# Substitutions in a minibinder against a transcriptional regulator

A methionine at the very start of the target's chain marked one edge of this binding site. The target was a transcriptional regulator protein, and the rest of the site lay mostly along its helices. The binder was a 65-residue minibinder that presented two helices to that surface. Nothing here was measured: the structures were modelled, and every effect on binding was a computational judgement of the modelled interface.

Target sequence: MLTKKGKYGLKALVDLARLAPGETAFINDIASRNNIPKKFLDTILLELRNAGVLRSKKGPGGGYSLSRLASEIRIGHVIRTLDGPLAPIRCASRTAYEACDDCADPERCHVRRSMTEVRDAIADILDNMTLEQFVAGGGPGIDTEEREDYRASKIG

Starting binder: GLEEAIAQLTADLEMMDDLTQLAAEAGSPDAAARFFRVFMFPRRVRRAFRRELARLRGEPPDDDQ

Predicted structure:
Amino acid sequence: MLTKKGKYGLKALVDLARLAPGETAFINDIASRNNIPKKFLDTILLELRNAGVLRSKKGPGGGYSLSRLASEIRIGHVIRTLDGPLAPIRCASRTAYEACDDCADPERCHVRRSMTEVRDAIADILDNMTLEQFVAGGGPGIDTEEREDYRASKIG
Amino acid sequence: GLEEAIAQLTADLEMMDDLTQLAAEAGSPDAAARFFRVFMFPRRVRRAFRRELARLRGEPPDDDQ
């Protein structure tokens, strides 16, 4: 589950990704448009600025904008910045050597390998999804099968 | 141990569900479908996670999925 910070941060980034070139947005406008508590948004925008995702400008015509193209901003980087890194699936050998009990039990070893595969798939998706893809919907074709699977899950 | 790993992976899958919904709300069903892809893992893997969690919690196994 995303934290509130992660959810609000992505909403703010979607908003900022829709700005015309050279445009900026004030924090109050971002907060109002997205129903984000300003105190959360203050922290979020600062963290994203410090991570090199946003830039800010003070004074007339100031506000926030993306510091890079949306195609250069990875969703995985945003999430790690706001919510922290994905926890690794710890290998038993790393956590004090008695944790290798999982590898000694074939059933637990298979479960651990399956968990590692799922976690690696999650990380791969996050590291290859750009903010541009997240908001545009119009990149090179997504697999039709993937689209149909998603639509089927929405229907039930 | 396995309990902590299963709990973390469960939280990561809930995060992917949140991302699926946020992408759809942003008007990007293609991005939502990409995040949703992680749920195409075999039902056997998901059932194994539920069974292991039930065992660790001292609950009866859930075997009717």

Each mutant was made from the current lead, the best design up to that point, and compared with it.

1. D30T changed an aspartate in the binder's second helix that lay against target I142 and formed a salt bridge with target R147. With D30T present, the binder's hold was predicted to tighten, and this mutant became the current lead. The threonine only grazed target G138 and G139. Binder R34 gained a hydrogen bond to target Q133, while binder A32 and A33 left target Y150 and binder F49 left target V111. The salt bridge was apparently dispensable, but these contacts did not clearly explain the gain.

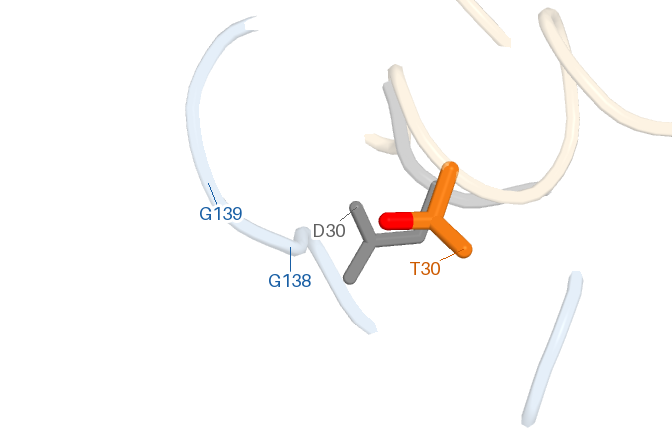
D30T near target G138 and G139, with the old binder laid onto the new pose and the old side chain gray, the new one orange and target residues blue. Each close-up shows one of several predicted models, with close polar atoms joined by dashes; the description keeps to bonds found in a majority of the models.

2. L56Q replaced a leucine late in the second helix that had no steady contact with the target. Carrying L56Q, the binder was predicted to bind better than the current lead, so the substitution was kept. The glutamine hydrogen-bonded to target E107, and the pose shifted. Binder L2 and I6 lost contacts, while binder A5 and Q8 settled against target M115 and binder D12 against target I122. An amide can donate a hydrogen bond to a carboxylate, which leucine cannot, though the new pose may also have contributed.

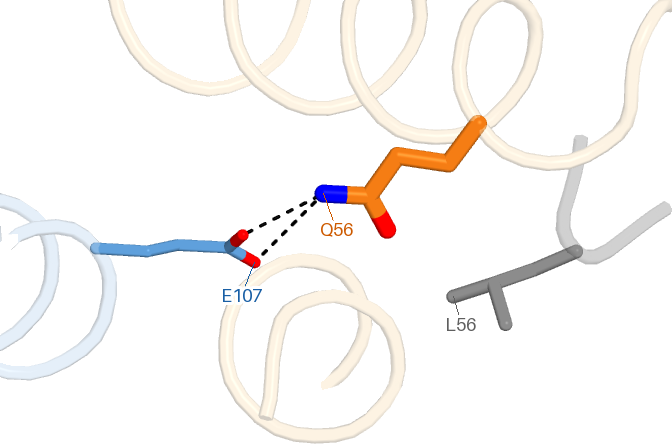
L56Q and target E107, with the old binder laid onto the new pose.

3. A23R put arginine in place of a first-helix alanine that rested on target F134. With A23R swapped in, the binder ended up far weaker in the prediction, and the mutant was dropped. No reliable pose emerged, so there were no new contacts to read. Most likely a long, charged side chain could not fit where a methyl group had met an aromatic ring.

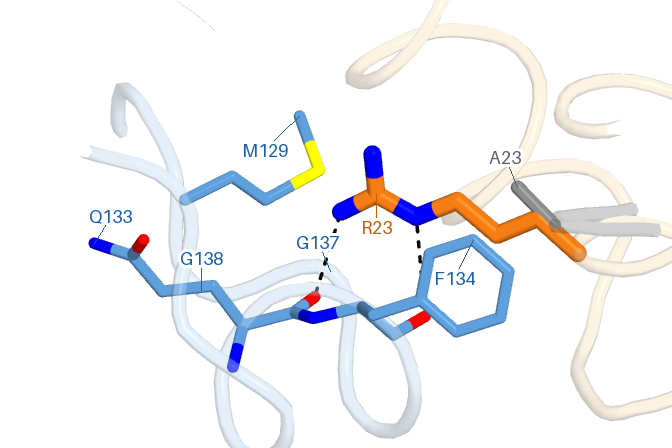
A23R with target M129, Q133, F134, G137 and G138.

4. S28G removed the side chain of a serine in the loop between the binder's helices, which hydrogen-bonded to the backbone of target Q133 and A136 and touched target V135. Once S28G was introduced, the modelled binder became much weaker, and the serine stayed. Glycine made no steady contact. Binder V38 also lost target A121, though binder L2 picked up target V111. The hydroxyl had probably pinned the loop to the target, and glycine's flexibility may have added to the cost.

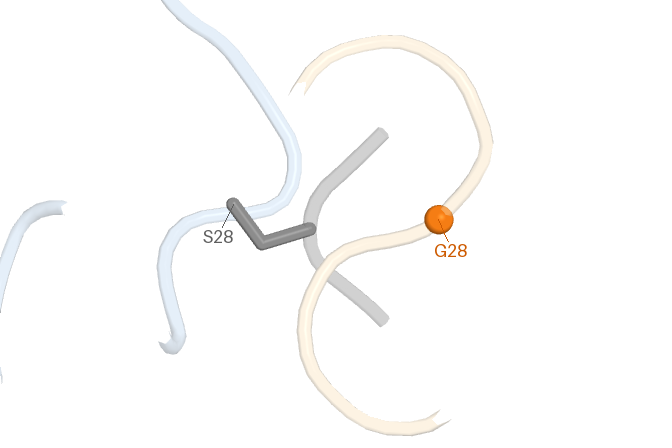
S28G, with the old binder laid onto the new pose and no target residue close enough to draw.

5. A24L enlarged a first-helix alanine that had no regular partner on the target. It yielded a binder expected to grip about as firmly as the current lead, and it was not kept. The leucine found no partner either. Binder T30, A31 and A33 gained contacts with target G138, F134 and G141 respectively, without a net benefit. There seemed to be room for bulk here, but little for it to do.

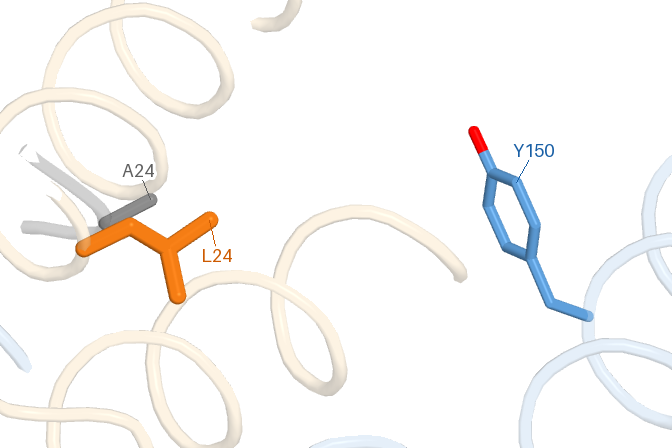
A24L and target Y150.

6. E14D shortened a first-helix glutamate that lay against target M1. What it produced was essentially unaltered predicted binding, so the current lead stood. Aspartate kept both the charge and the contact with M1, suggesting that the extra reach of glutamate mattered little.

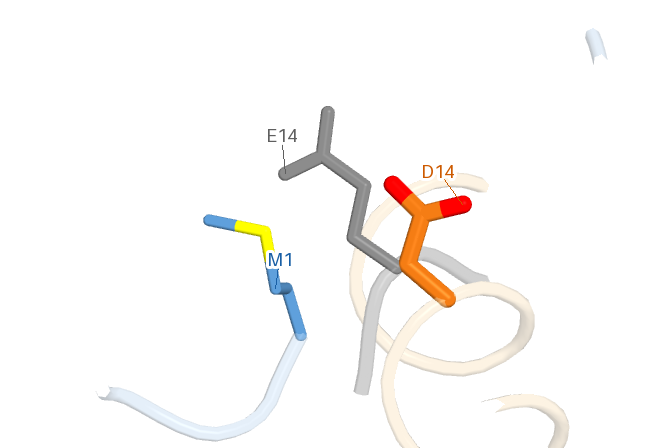
E14D beside target M1.

7. R37Q neutralized a second-helix arginine that, in the current lead, formed a salt bridge with target D149. With R37Q in place, the binder's hold was predicted to stay about the same, and the arginine was retained. Glutamine made no lasting contact, and binder S28 lost its hydrogen bond to target A136. Exposed salt bridges often contribute little because water competes for both charges, which may have been the case here.

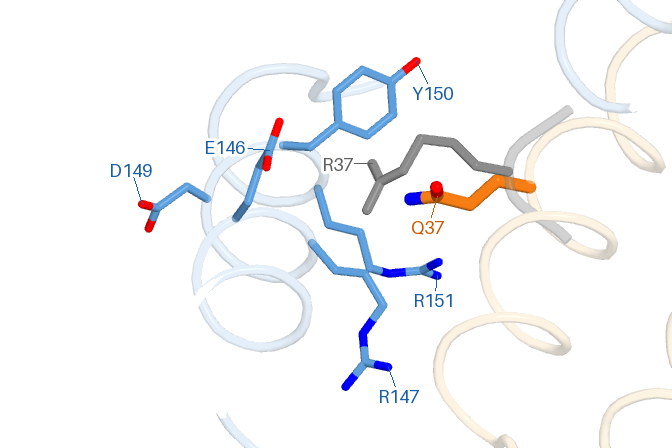
R37Q with target E146, R147, D149, Y150 and R151.

8. A24P placed proline at the first-helix position where alanine made no steady target contact. Carrying A24P, the binder was computed to bind far worse than the current lead, and it was discarded. The complex could not be modelled with confidence. Since leucine had been tolerated, the backbone was the likelier problem. Proline lacks the amide hydrogen a helix needs, and it could have distorted the stretch that presented binder A23 and S28 to the target.

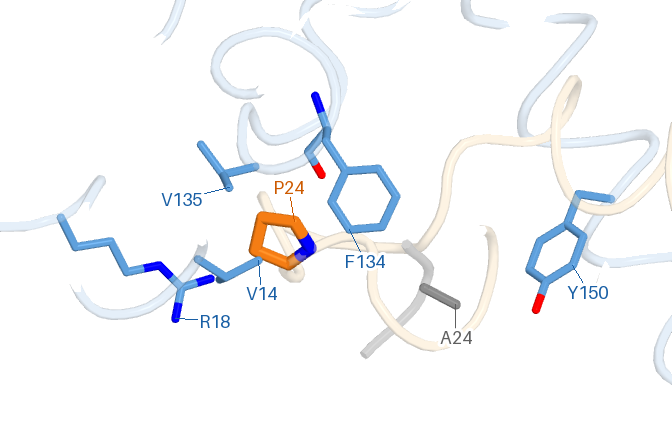
A24P laid onto the earlier design's pose, with target V14, R18, F134, V135 and Y150.

9. T30D restored the original aspartate in place of a threonine that by then touched target D143. With T30D swapped in, the binder ended up with predicted binding much like the current lead's, and T30 stayed. The aspartate had no steady contact and did not recover its salt bridge. Reversing the first substitution thus did not reverse its gain. Any advantage of threonine may have depended on the earlier pose, before L56Q.

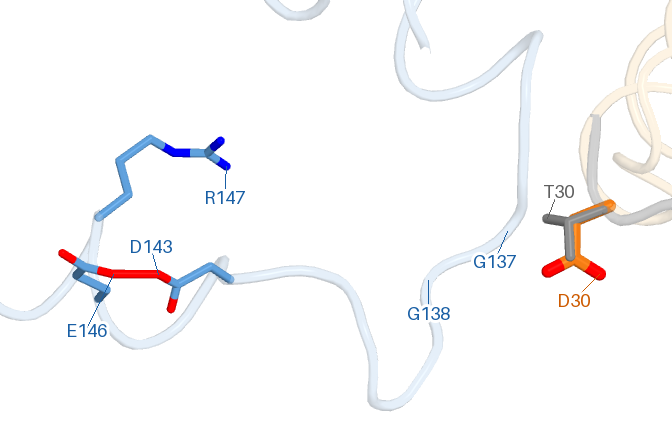
T30D with target G137, G138, D143, E146 and R147.

10. P42I replaced a proline within the second helix that sat against target V118. Once P42I was introduced, the binder became a tighter one in the model and took over as the current lead. Isoleucine kept V118 and also reached target I122. Binder S28 gained contact with target F134, while binder V38 lost target A121 and I122. A branched hydrocarbon plausibly suited this hydrophobic patch, and removing proline may also have steadied the helix.

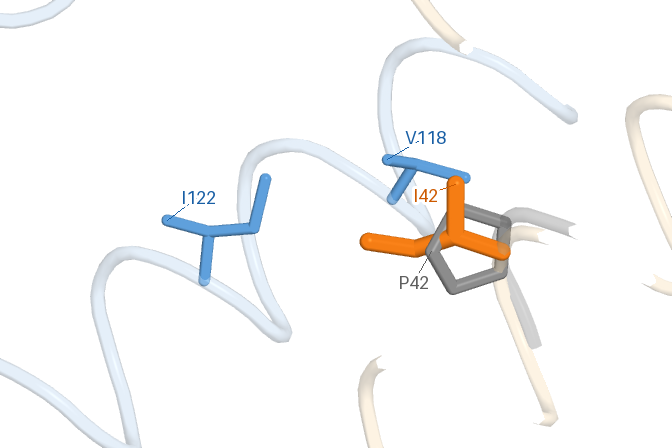
P42I with target V118 and I122.

11. E52F exchanged a second-helix glutamate that sat close to the like charge of target E107. It yielded a binder predicted to grip just about as firmly as the current lead, and it was not adopted. Phenylalanine made no steady contact, and binder Q56 lost its hydrogen bond to E107. Any relief from repulsion may have been offset by that loss.

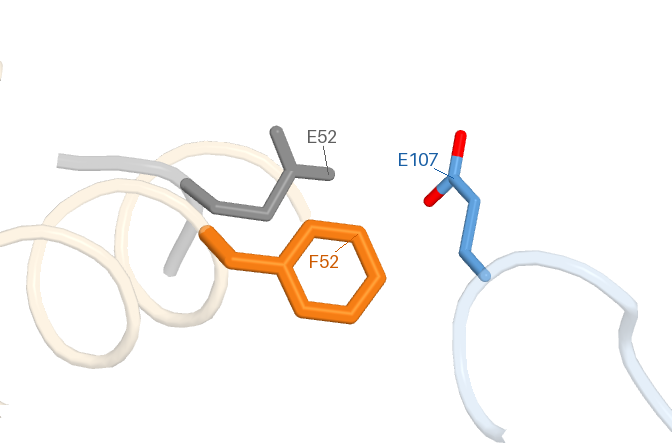
E52F and target E107.

12. A11D added a charge at a first-helix alanine whose backbone hydrogen-bonded to the backbone of target M1. What it produced was no real change in computed binding, and the alanine stayed. The aspartate only brushed target M1 and R90, forming no salt bridge with the arginine. The backbone bond was no longer seen, so it was probably not essential.

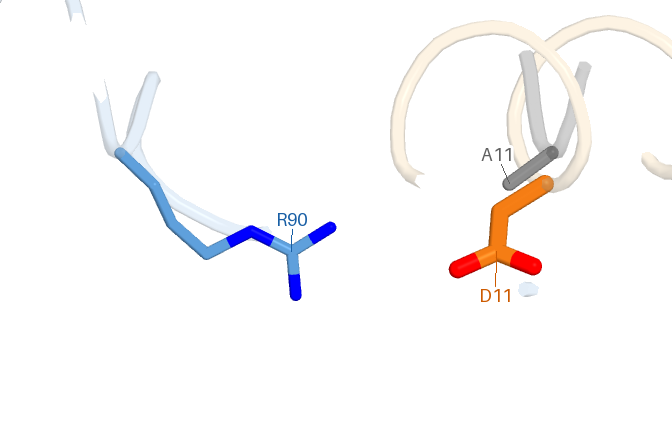
A11D and target R90.

13. R34L replaced a second-helix arginine that leaned on target M129. With R34L present, the binder's grip was expected to hold steady, leaving the current lead in place. Leucine leaned on M129 too. That contact presumably relied on the hydrocarbon part of the side chain, which either residue could supply.

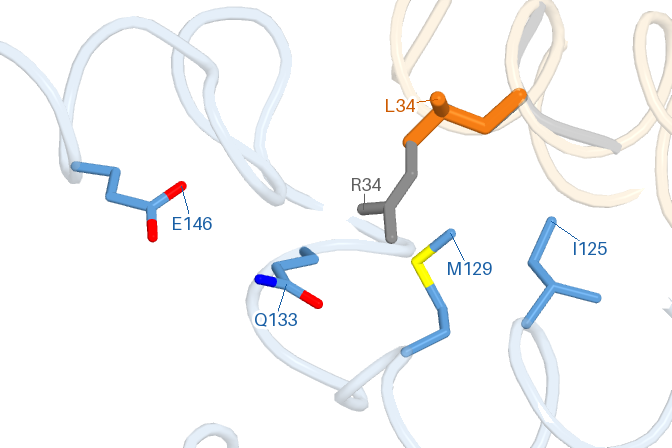
R34L with target I125, M129, Q133 and E146.

14. A11I put a branched hydrophobic residue at the alanine that shared a backbone hydrogen bond with target M1. Carrying A11I, the binder was predicted to bind like the current lead, and it was set aside. The backbone bond survived, and the larger side chain added no contact. Together with A11D, this suggested a permissive position.

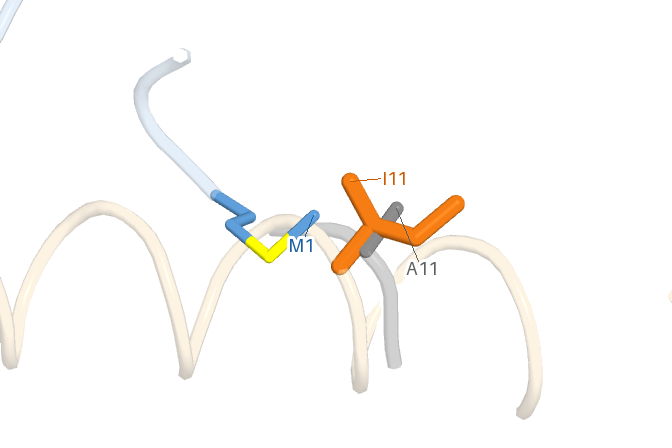
A11I beside target M1.

15. V38I lengthened a second-helix valine that touched target I125. With V38I swapped in, the binder ended up level with the current lead in predicted binding, so valine remained. Isoleucine touched both target A121 and I125, and binder F35 gained target L126. The extra contacts brought no clear benefit, perhaps because valine already covered this spot well enough.

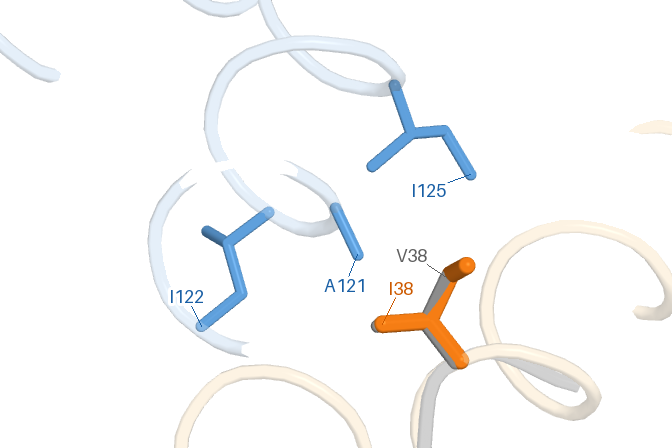
V38I with target A121, I122 and I125.

16. L9A trimmed a first-helix leucine that lay across target M115 and V118. Once L9A was introduced, the modelled binder became neither tighter nor weaker, and the substitution was not carried forward. Alanine only just reached M115, while binder A26 gained target V135 and binder V38 gained target A121. Other binder residues also covered M115 and V118, which may have cushioned the loss.

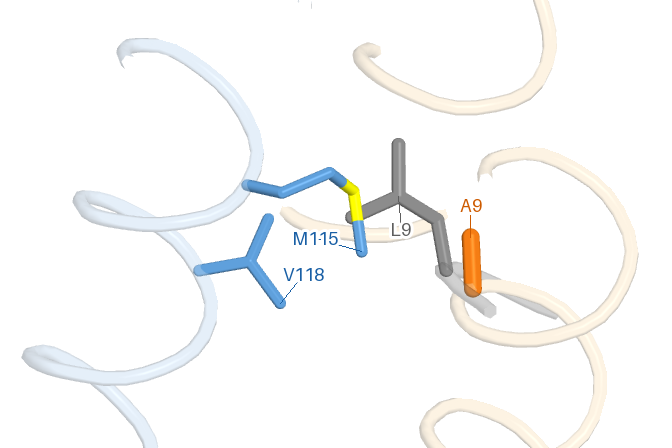
L9A with target M115 and V118.

17. L9I swapped that leucine, with its contacts to target M115 and V118, for its isomer. It yielded a binder expected to grip as firmly as the current lead, which again stood. Isoleucine kept both contacts. As alanine had done about equally well, neither size nor branching seemed decisive here.

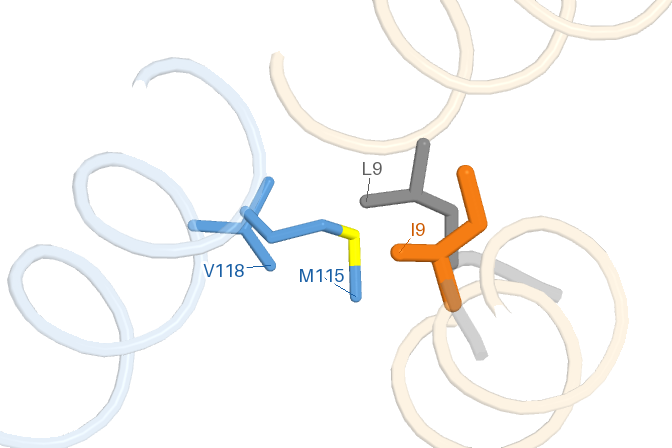
L9I with target M115 and V118.

The best design overall was the lead from mutant 10, carrying D30T+L56Q+P42I. It was predicted to bind far better than the starting binder, and its interface was modelled with confidence.

Final binder: GLEEAIAQLTADLEMMDDLTQLAAEAGSPTAAARFFRVFMFIRRVRRAFRRELARQRGEPPDDDQ

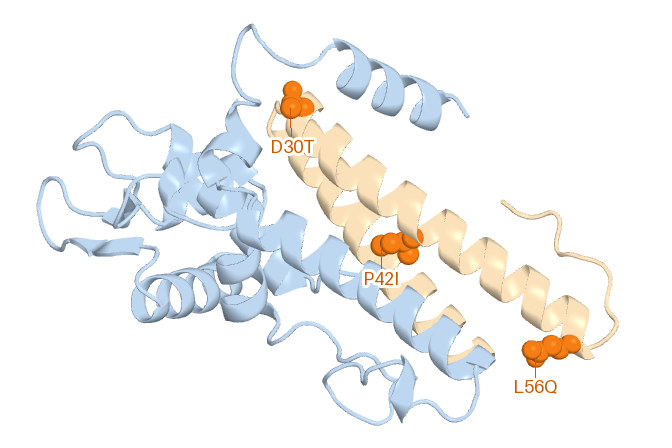
The whole final complex, with the target pale blue, the binder pale orange and the side chains that differ from the start as orange spheres.

The predictions favored a binder that covered the target's hydrophobic helical face, from V111 and M115 through V118, I122 and I125 to M129 and F134. At binder position 42 they preferred isoleucine to proline, against target V118 and I122. Binder F35, F41 and F49 also lay on this face, and binder D18 paired with target K7, though none of these was varied. Near target F134, the predictions favored a small residue at binder position 23 and a hydrogen-bonding serine at 28. At the other end, they favored glutamine at binder position 56, within reach of target E107.

Threonine at binder position 30 helped in the starting design but later had no clear edge over aspartate. Binder positions 9, 11, 14, 34, 37, 38 and 52 accepted the substitutions tried without a predicted gain, and the salt bridges from positions 30 and 37 appeared expendable. The changes the predictions warned against all clustered around the turn between the binder's helices: arginine at 23, proline at 24 and glycine at 28.